# Substitutions in a minibinder against a DUF222 domain-containing protein

The target was a DUF222 domain-containing protein from Actinomycetes.

Target sequence: MAIYYDQPIGKVRLLIADLDESAPILTDEHITGYLDLNDSSVHRAAADALDAIATTESLLSKAIRTQDLATDGPKVATDLRKRAAQLRAKADADDAAAKDEPFFEIVPFASSFRPEGAEYRW

Starting binder: SNEEQRERLLEELERAVAAGTIEAYERLIREAQEILARPDNDAMMEIFLRLLIRLLERFIAEARAQQ

Backbone model:
Amino acid sequence: MAIYYDQPIGKVRLLIADLDESAPILTDEHITGYLDLNDSSVHRAAADALDAIATTESLLSKAIRTQDLATDGPKVATDLRKRAAQLRAKADADDAAAKDEPFFEIVPFASSFRPEGAEYRW
Amino acid sequence: SNEEQRERLLEELERAVAAGTIEAYERLIREAQEILARPDNDAMMEIFLRLLIRLLERFIAEARAQQ
């Protein structure tokens, strides 16, 4: 399988590190489904994919834990979920910036008012 | 159901790990590949099977490195 990194599917593969063309974790159909569920948001689709992988890693780790076979599975699942959360936060921040972008730059020293509790993408 | 199949495969994984042999790992890989070839797996099942195969391949490589 070839990966086209300028396409949404390829960008999702890059974000989840599913880059082995001979042994992909997800098919193009899986990734297309995640993109469809997330309104073509690459970051949110990648986050969903990472959560699915993390869930599976947790299941596999649990199944072998009682045999004292050392694995990185629990650490891997935690790291994947952390990355998924970071990708969703990035997508949320980007969406917020797109909604609240001012007509001109906000100048920090010239700002006469900043609402208390307001979230700024700065 | 795919969920019941995943639970069965997890039990087989436990048994393969308890045996600790390359043969047990290879047998489970062949079974996972046969299931993966079916056209009616849902997305979670396909992801599960691919990750299971990768895990077993790693166990085989580790076992061979110890020989």
């Amino acid at each position: 399988m070839a990966i086209y990194y300028d396409q949404p599917i390829g960008k999702v593969r890059l974000l989840i590190a599913d880059l082995d063309e001979s042994a992909p974790i997800l098919t193009d159909e899986h990734i297309t489904g995640y993109l469809d569920l997330n309104d073509s948001s690459v970051h949110r689709a990648a986050a969903d994919a990472l959560d699915a992988i993390a869930t599976t890693e947790s299941l596999l780790s649990k199944a072998i834990r009682t045999q004292d076979l050392a694995t990185d599975g629990p650490k891997v699942a935690t790291d994947l979920r952390k990355r998924a959360a970071q990708l969703r936060a990035k997508a949320d921040a980007d969406d917020a910036a797109a909604k609240d972008e001012p007509f001109f730059e906000i100048v920090p020293f010239a700002s006469s008012f900043r609402p208390e509790g307001a979230e700024y993408r700065w | 159901s795919n969920e019941e199949q995943r639970e069965r495969l997890l039990e087989e994984l436990e048994r393969a790990v308890a045996a600790g042999t390359i043969e047990a790992y290879e047998r489970l890989i062949r079974e996972a590949q046969e299931i993966l070839a079916r056209p009616d797996n849902d997305a979670m099942m396909e992801i599960f099977l691919r990750l299971l195969i990768r895990l077993l391949e790693r166990f085989i490589a580790e076992a061979r490195a110890q020989q």

All structures and effects on binding described here were predicted by computation, not measured in a laboratory.

1. The first mutant combined E14W, L51P and F59Q. In the starting binder, E14 touched target A63, L51 lay against target I25 and T56, and F59 met target I64. The predicted verdict for binding was severe impairment. No reliable complex emerged, plausibly because proline disrupted binder helix 3, although the substitutions were not tested separately.

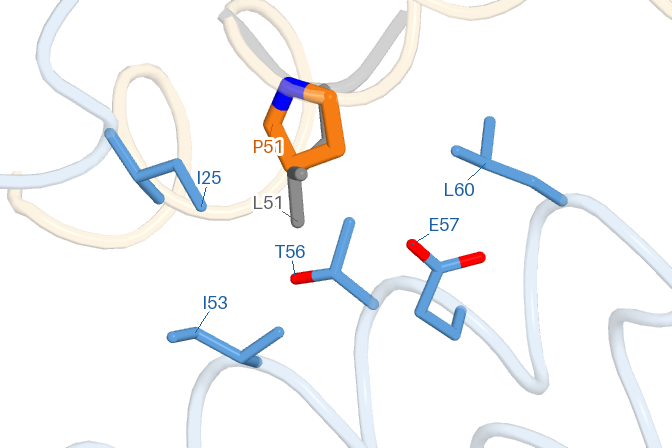
L51P overlaid on the earlier pose near target I25 and T56, with the old side chain gray, the new one orange and target residues blue. Each close-up shows one of several predicted models, with close polar atoms joined by dashes; the discussion ignores those that don't recur across predictions.

2. L10M, L13Y and V17Y altered binder helix 1, where L10 rested on target L59, L60 and A63, and L13 and V17 on target I64. This form was predicted to perform far worse than the running best. Its placement was uncertain; the bulky, partly polar tyrosines may have fitted poorly around target I64.

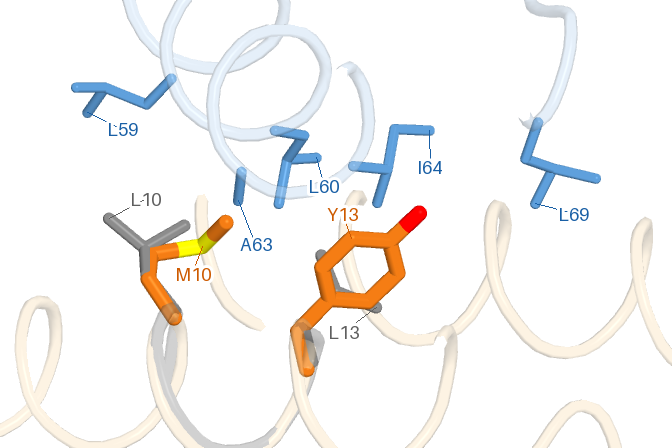
L10M and L13Y overlaid on the earlier pose near target L59, L60, A63 and I64.

3. L10I and E14M replaced binder residues that both touched target A63, with L10 also reaching target L59 and L60. Modelled binding went down. M14 still met target A63, but I10 lost target L60, and binder V17 lost target I64. Isoleucine branches nearer the backbone than leucine and may have matched this surface less well.

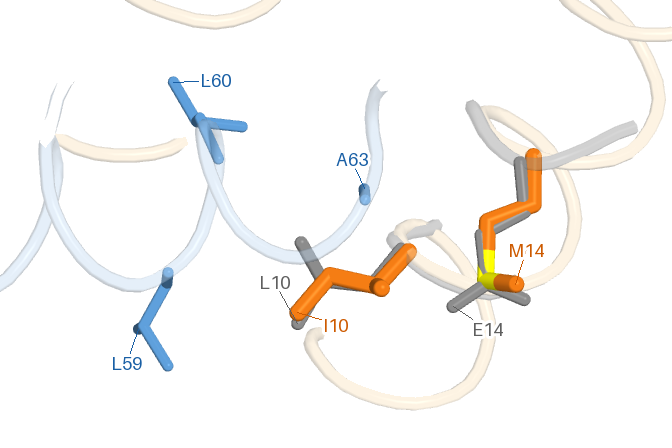
L10I and E14M beside target L59, L60 and A63.

4. V17N, A18L and R54W came next. Binder V17 had touched target I64, A18 had no stable partner, and R54 had lain against target I25 while hydrogen-bonding to the target A23 backbone. The model estimated that binding was greatly diminished. It found no dependable arrangement. Putting a polar amide against a hydrophobic surface and removing the arginine were both plausible costs.

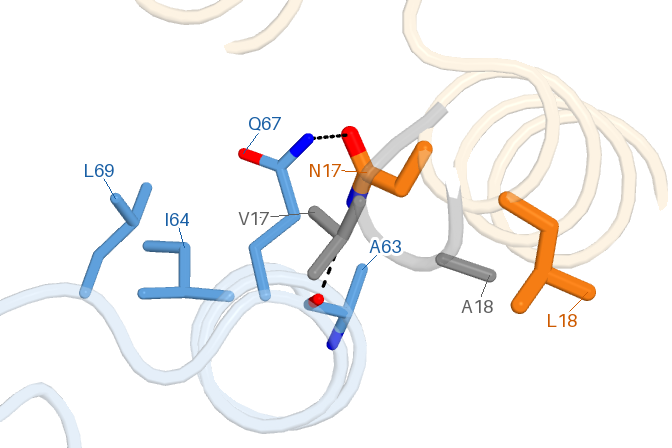
V17N and A18L near target A63, I64, Q67 and L69.

5. V17R, F48Y and R54V changed the binder's contacts with target I64, with T56 and L60, and with A23 and I25, respectively. The computed verdict was a large impairment. The complex was too uncertain to inspect. As in mutant 4, binder position 17 turned polar and R54 was removed, suggesting that at least one of these mattered.

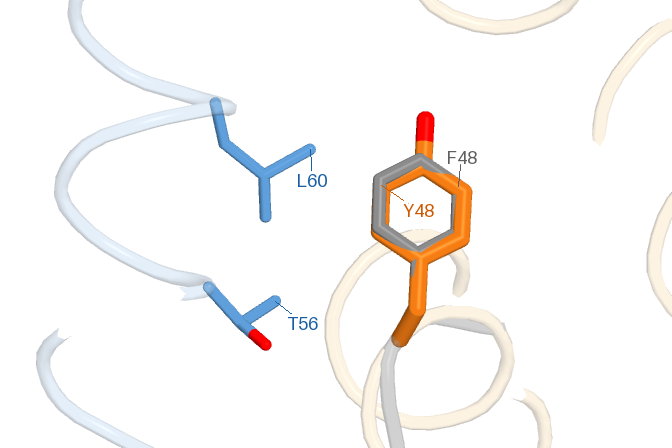
F48Y overlaid on the earlier pose beside target T56 and L60.

6. E4Q, E14Q and E26Q neutralized binder glutamates, of which only E14 steadily touched the target, at A63. This form was predicted to outperform the running best and replaced it. Q14 kept that contact and added a hydrogen bond to the target A63 backbone. Glutamine can donate to a carbonyl where glutamate cannot, though reduced charge repulsion with the acidic target may also have helped.

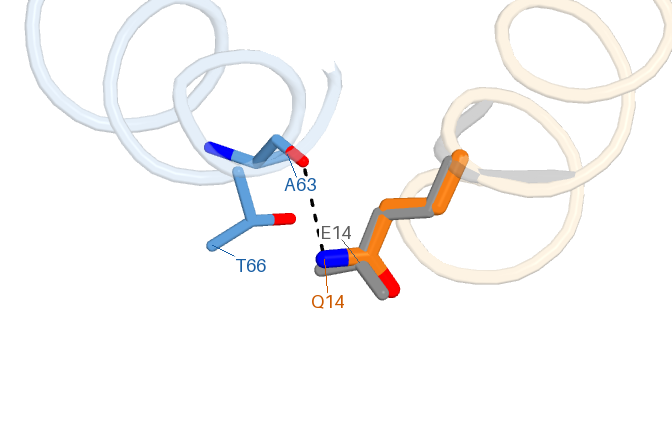
E14Q beside target A63 and T66.

7. A43V and L51M were made in binder helix 3. A43 had only grazed target H30, while L51 now lay against target I25, I53 and T56. Predicted binding went up, and both substitutions were carried forward. V43 settled against target H30, and M51 extended the leucine's contacts to target E57. The larger valine and the longer, flexible methionine probably filled the interface better together.

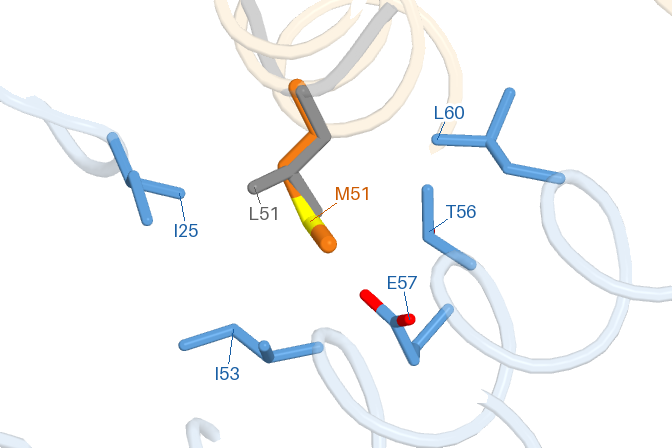
L51M among target I25, I53, T56, E57 and L60.

8. A18H, M44V and L52M were combined. Binder A18 had brushed target Q67, M44 had touched target A52 and T55, and L52 had met target L60. The model estimated weaker binding. H18 hydrogen-bonded to target Q67, M52 retained its partner, V44 lost steady contact, and binder V17 shifted from target L69 to I64. The contacts did not single out a cause.

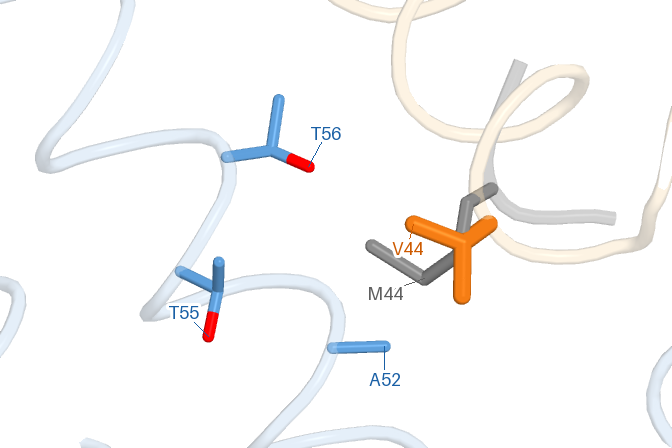
M44V near target A52, T55 and T56.

9. E46Y, R50L and L52W followed. Binder E46 had hydrogen-bonded to target H30, R50 had bonded to the target P24 backbone and touched I25, and L52 had met target L60. The predicted verdict was severe impairment. No trustworthy complex formed; lost hydrogen bonds or crowding by tryptophan could have been responsible.

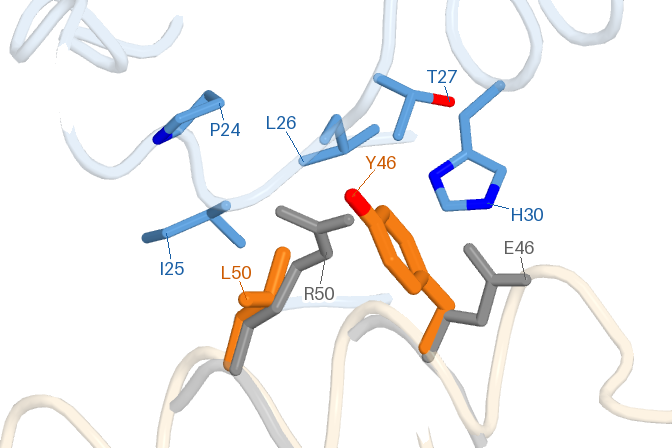
R50L and E46Y overlaid on the earlier pose near target P24, I25 and H30.

10. L13M and Q14W altered binder helix 1. L13 had touched target I64, and Q14 had hydrogen-bonded to target T66 and the A63 backbone. In the prediction, this form performed far worse than the running best. M13 added target L60, while W14 kept a bond to target T66 and engaged Q67 but left A63. The large ring may have suited the space beside target A63 poorly, though its effect was not isolated.

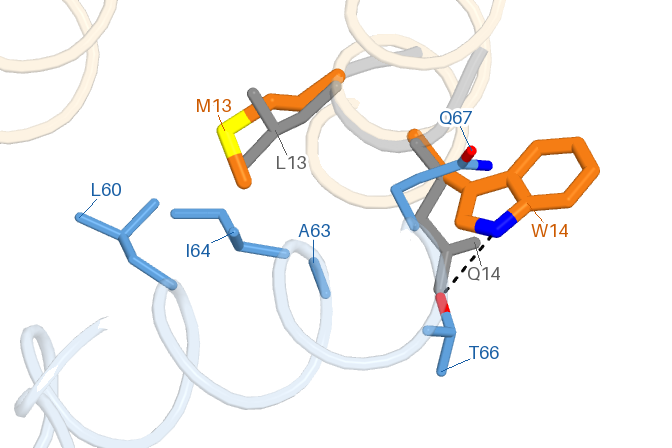
Q14W and L13M near target L60, A63, I64, T66 and Q67.

11. A18G, E46V and R50L replaced the binder alanine near target Q67 and the side chains hydrogen-bonded to target H30 and P24. Computed binding fell sharply. G18 had no stable partner. V46 and L50 still touched target H30 and I25, respectively, but both hydrogen bonds were gone, suggesting that nonpolar contact alone was insufficient here.

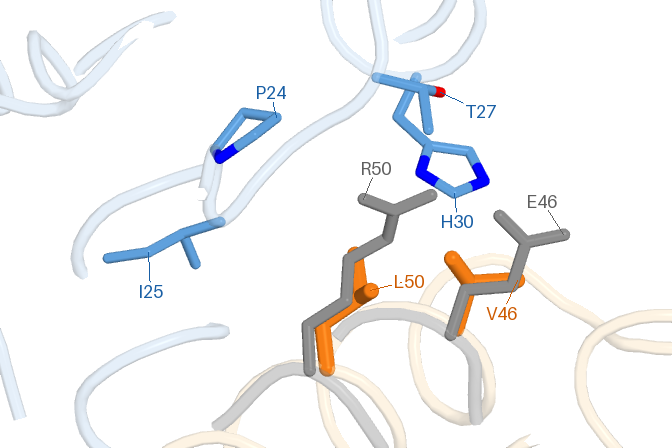
R50L and E46V beside target P24, I25 and H30.

12. L10F, E46D and I47V were applied. Binder L10 had covered target L59, L60 and A63, E46 had bonded to target H30, and I47 had touched target L26. The model estimated greatly diminished binding. F10 traded target L60 for K62, and V47 added target I53 and T56. Binder D46 and Q14 lacked the hydrogen bonds to target H30 and A63, respectively. Aspartate was probably too short, and phenylalanine may have displaced helix 1.

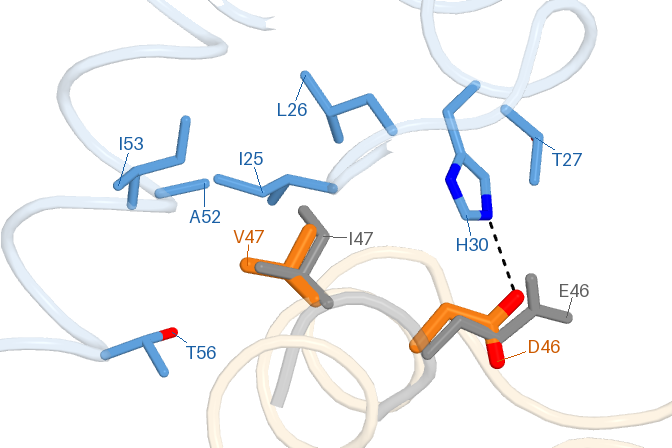
I47V and E46D near target L26, H30, I53 and T56.

13. I29L and I35T in binder helix 2 accompanied E57R in helix 3. None of the original residues steadily touched the target. The predicted verdict was improvement, and this mutant became the running best. The new residues made no steady contacts either, leaving the gain unexplained; altered helix packing or a less negative charge might have contributed.

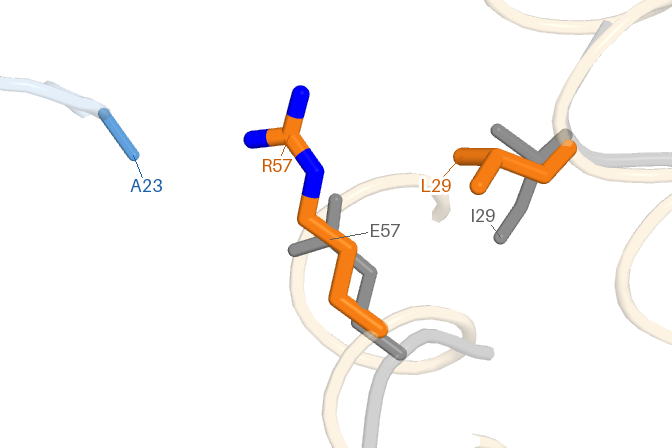
E57R and I29L shown with target A23.

14. E46Q and F48Y changed the binder glutamate bonded to target H30 and the ring lying on target T56 and L60. This form was predicted to perform worse than the running best. Those contacts all survived, and binder R50 gained a hydrogen bond to the target I25 backbone, so contacts did not explain the decline. Burying a hydroxyl or losing the charge beside histidine may have been costly.

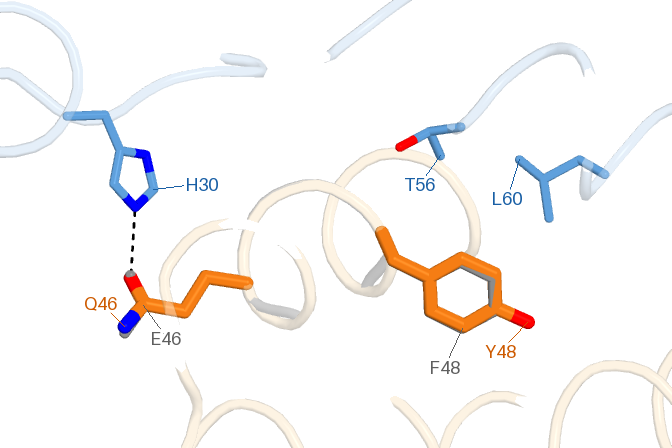
F48Y and E46Q beside target H30, T56 and L60.

15. F48H, R50F and M51Y altered binder helix 3. F48 had rested on target T56 and L60, R50 had engaged target P24 and I25, and M51 had spanned target I25, I53, T56 and E57. Predicted binding dropped steeply. The binder could not be placed reliably, perhaps because polar rings entered a largely hydrophobic patch while the arginine's hydrogen bond was removed.

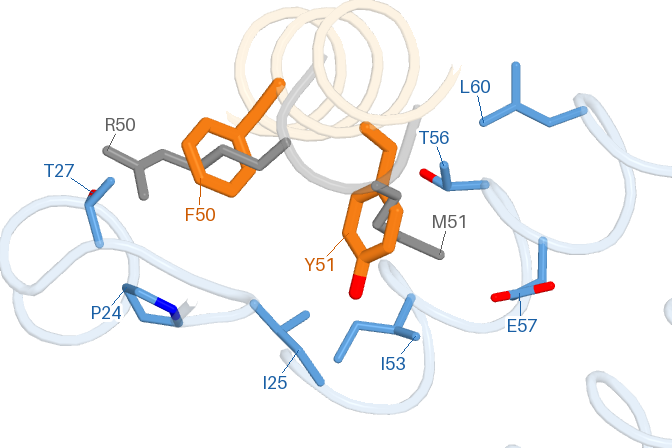
M51Y and R50F overlaid on the earlier pose near target P24, I25, I53, T56 and E57.

16. A18G and M44Q replaced binder residues that had skimmed target Q67 and lain against target A52 and T55, respectively. The model estimated little change in binding, and the running best was retained. G18 still brushed target Q67, while Q44 had no stable partner. The M44 contacts therefore seemed dispensable, making their loss an unlikely sole explanation for mutant 8.

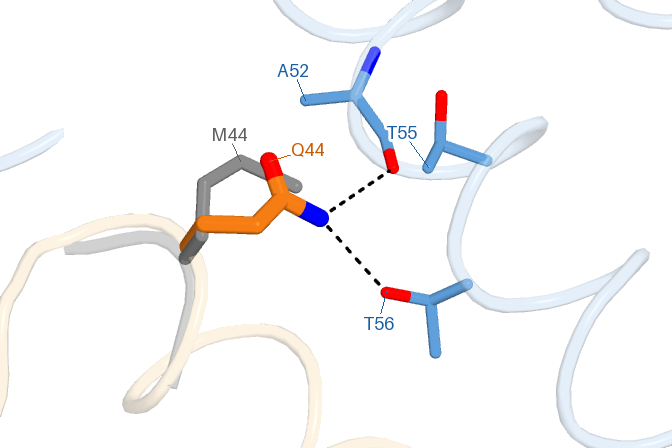
M44Q near target A52, T55 and T56.

The overall best was mutant 13, which carried E4Q, E14Q, E26Q, I29L, I35T, A43V, L51M and E57R. Its interface was modelled with confidence, and its predicted binding was far better than that of the starting design.

Final binder: SNEQQRERLLEELQRAVAAGTIEAYQRLLREAQETLARPDNDVMMEIFLRMLIRLLRRFIAEARAQQ

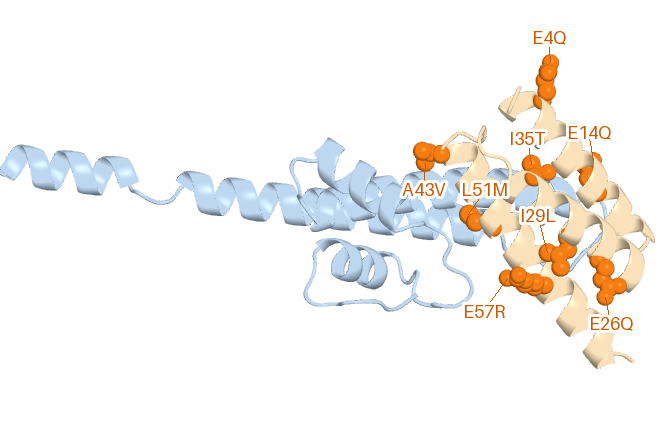
The final complex, with the target pale blue, the binder pale orange and side chains that differ from the start as orange spheres.

The predictions favored a hydrophobic face built from binder helices 1 and 3. Aliphatic L10, L13 and V17, together with F48, L52, L55 and F59, covered the target surface around T56, L59, L60, A63, I64 and L69. Binder I47 met target L26. Valine at binder position 43, against target H30, and methionine at 51, between target I25 and E57, were favored as a pair, while position 44 appeared tolerant.

Beside that face, the predictions favored long polar side chains: binder E46 bonded to target H30, and binder R50 and R54 bonded to the target backbone at P24 and A23. Glutamine suited binder position 14, although its hydrogen bond to target A63 did not persist in the final model. A less negative binder surface also accompanied predicted gains.

The predictions disfavored proline within helix 3, added aromatic bulk on the contact face of helix 1, polar groups at binder positions 17 and 48, and shorter or nonpolar replacements for E46, R50 and R54. Because every mutant combined substitutions, these preferences for individual positions remain inferences.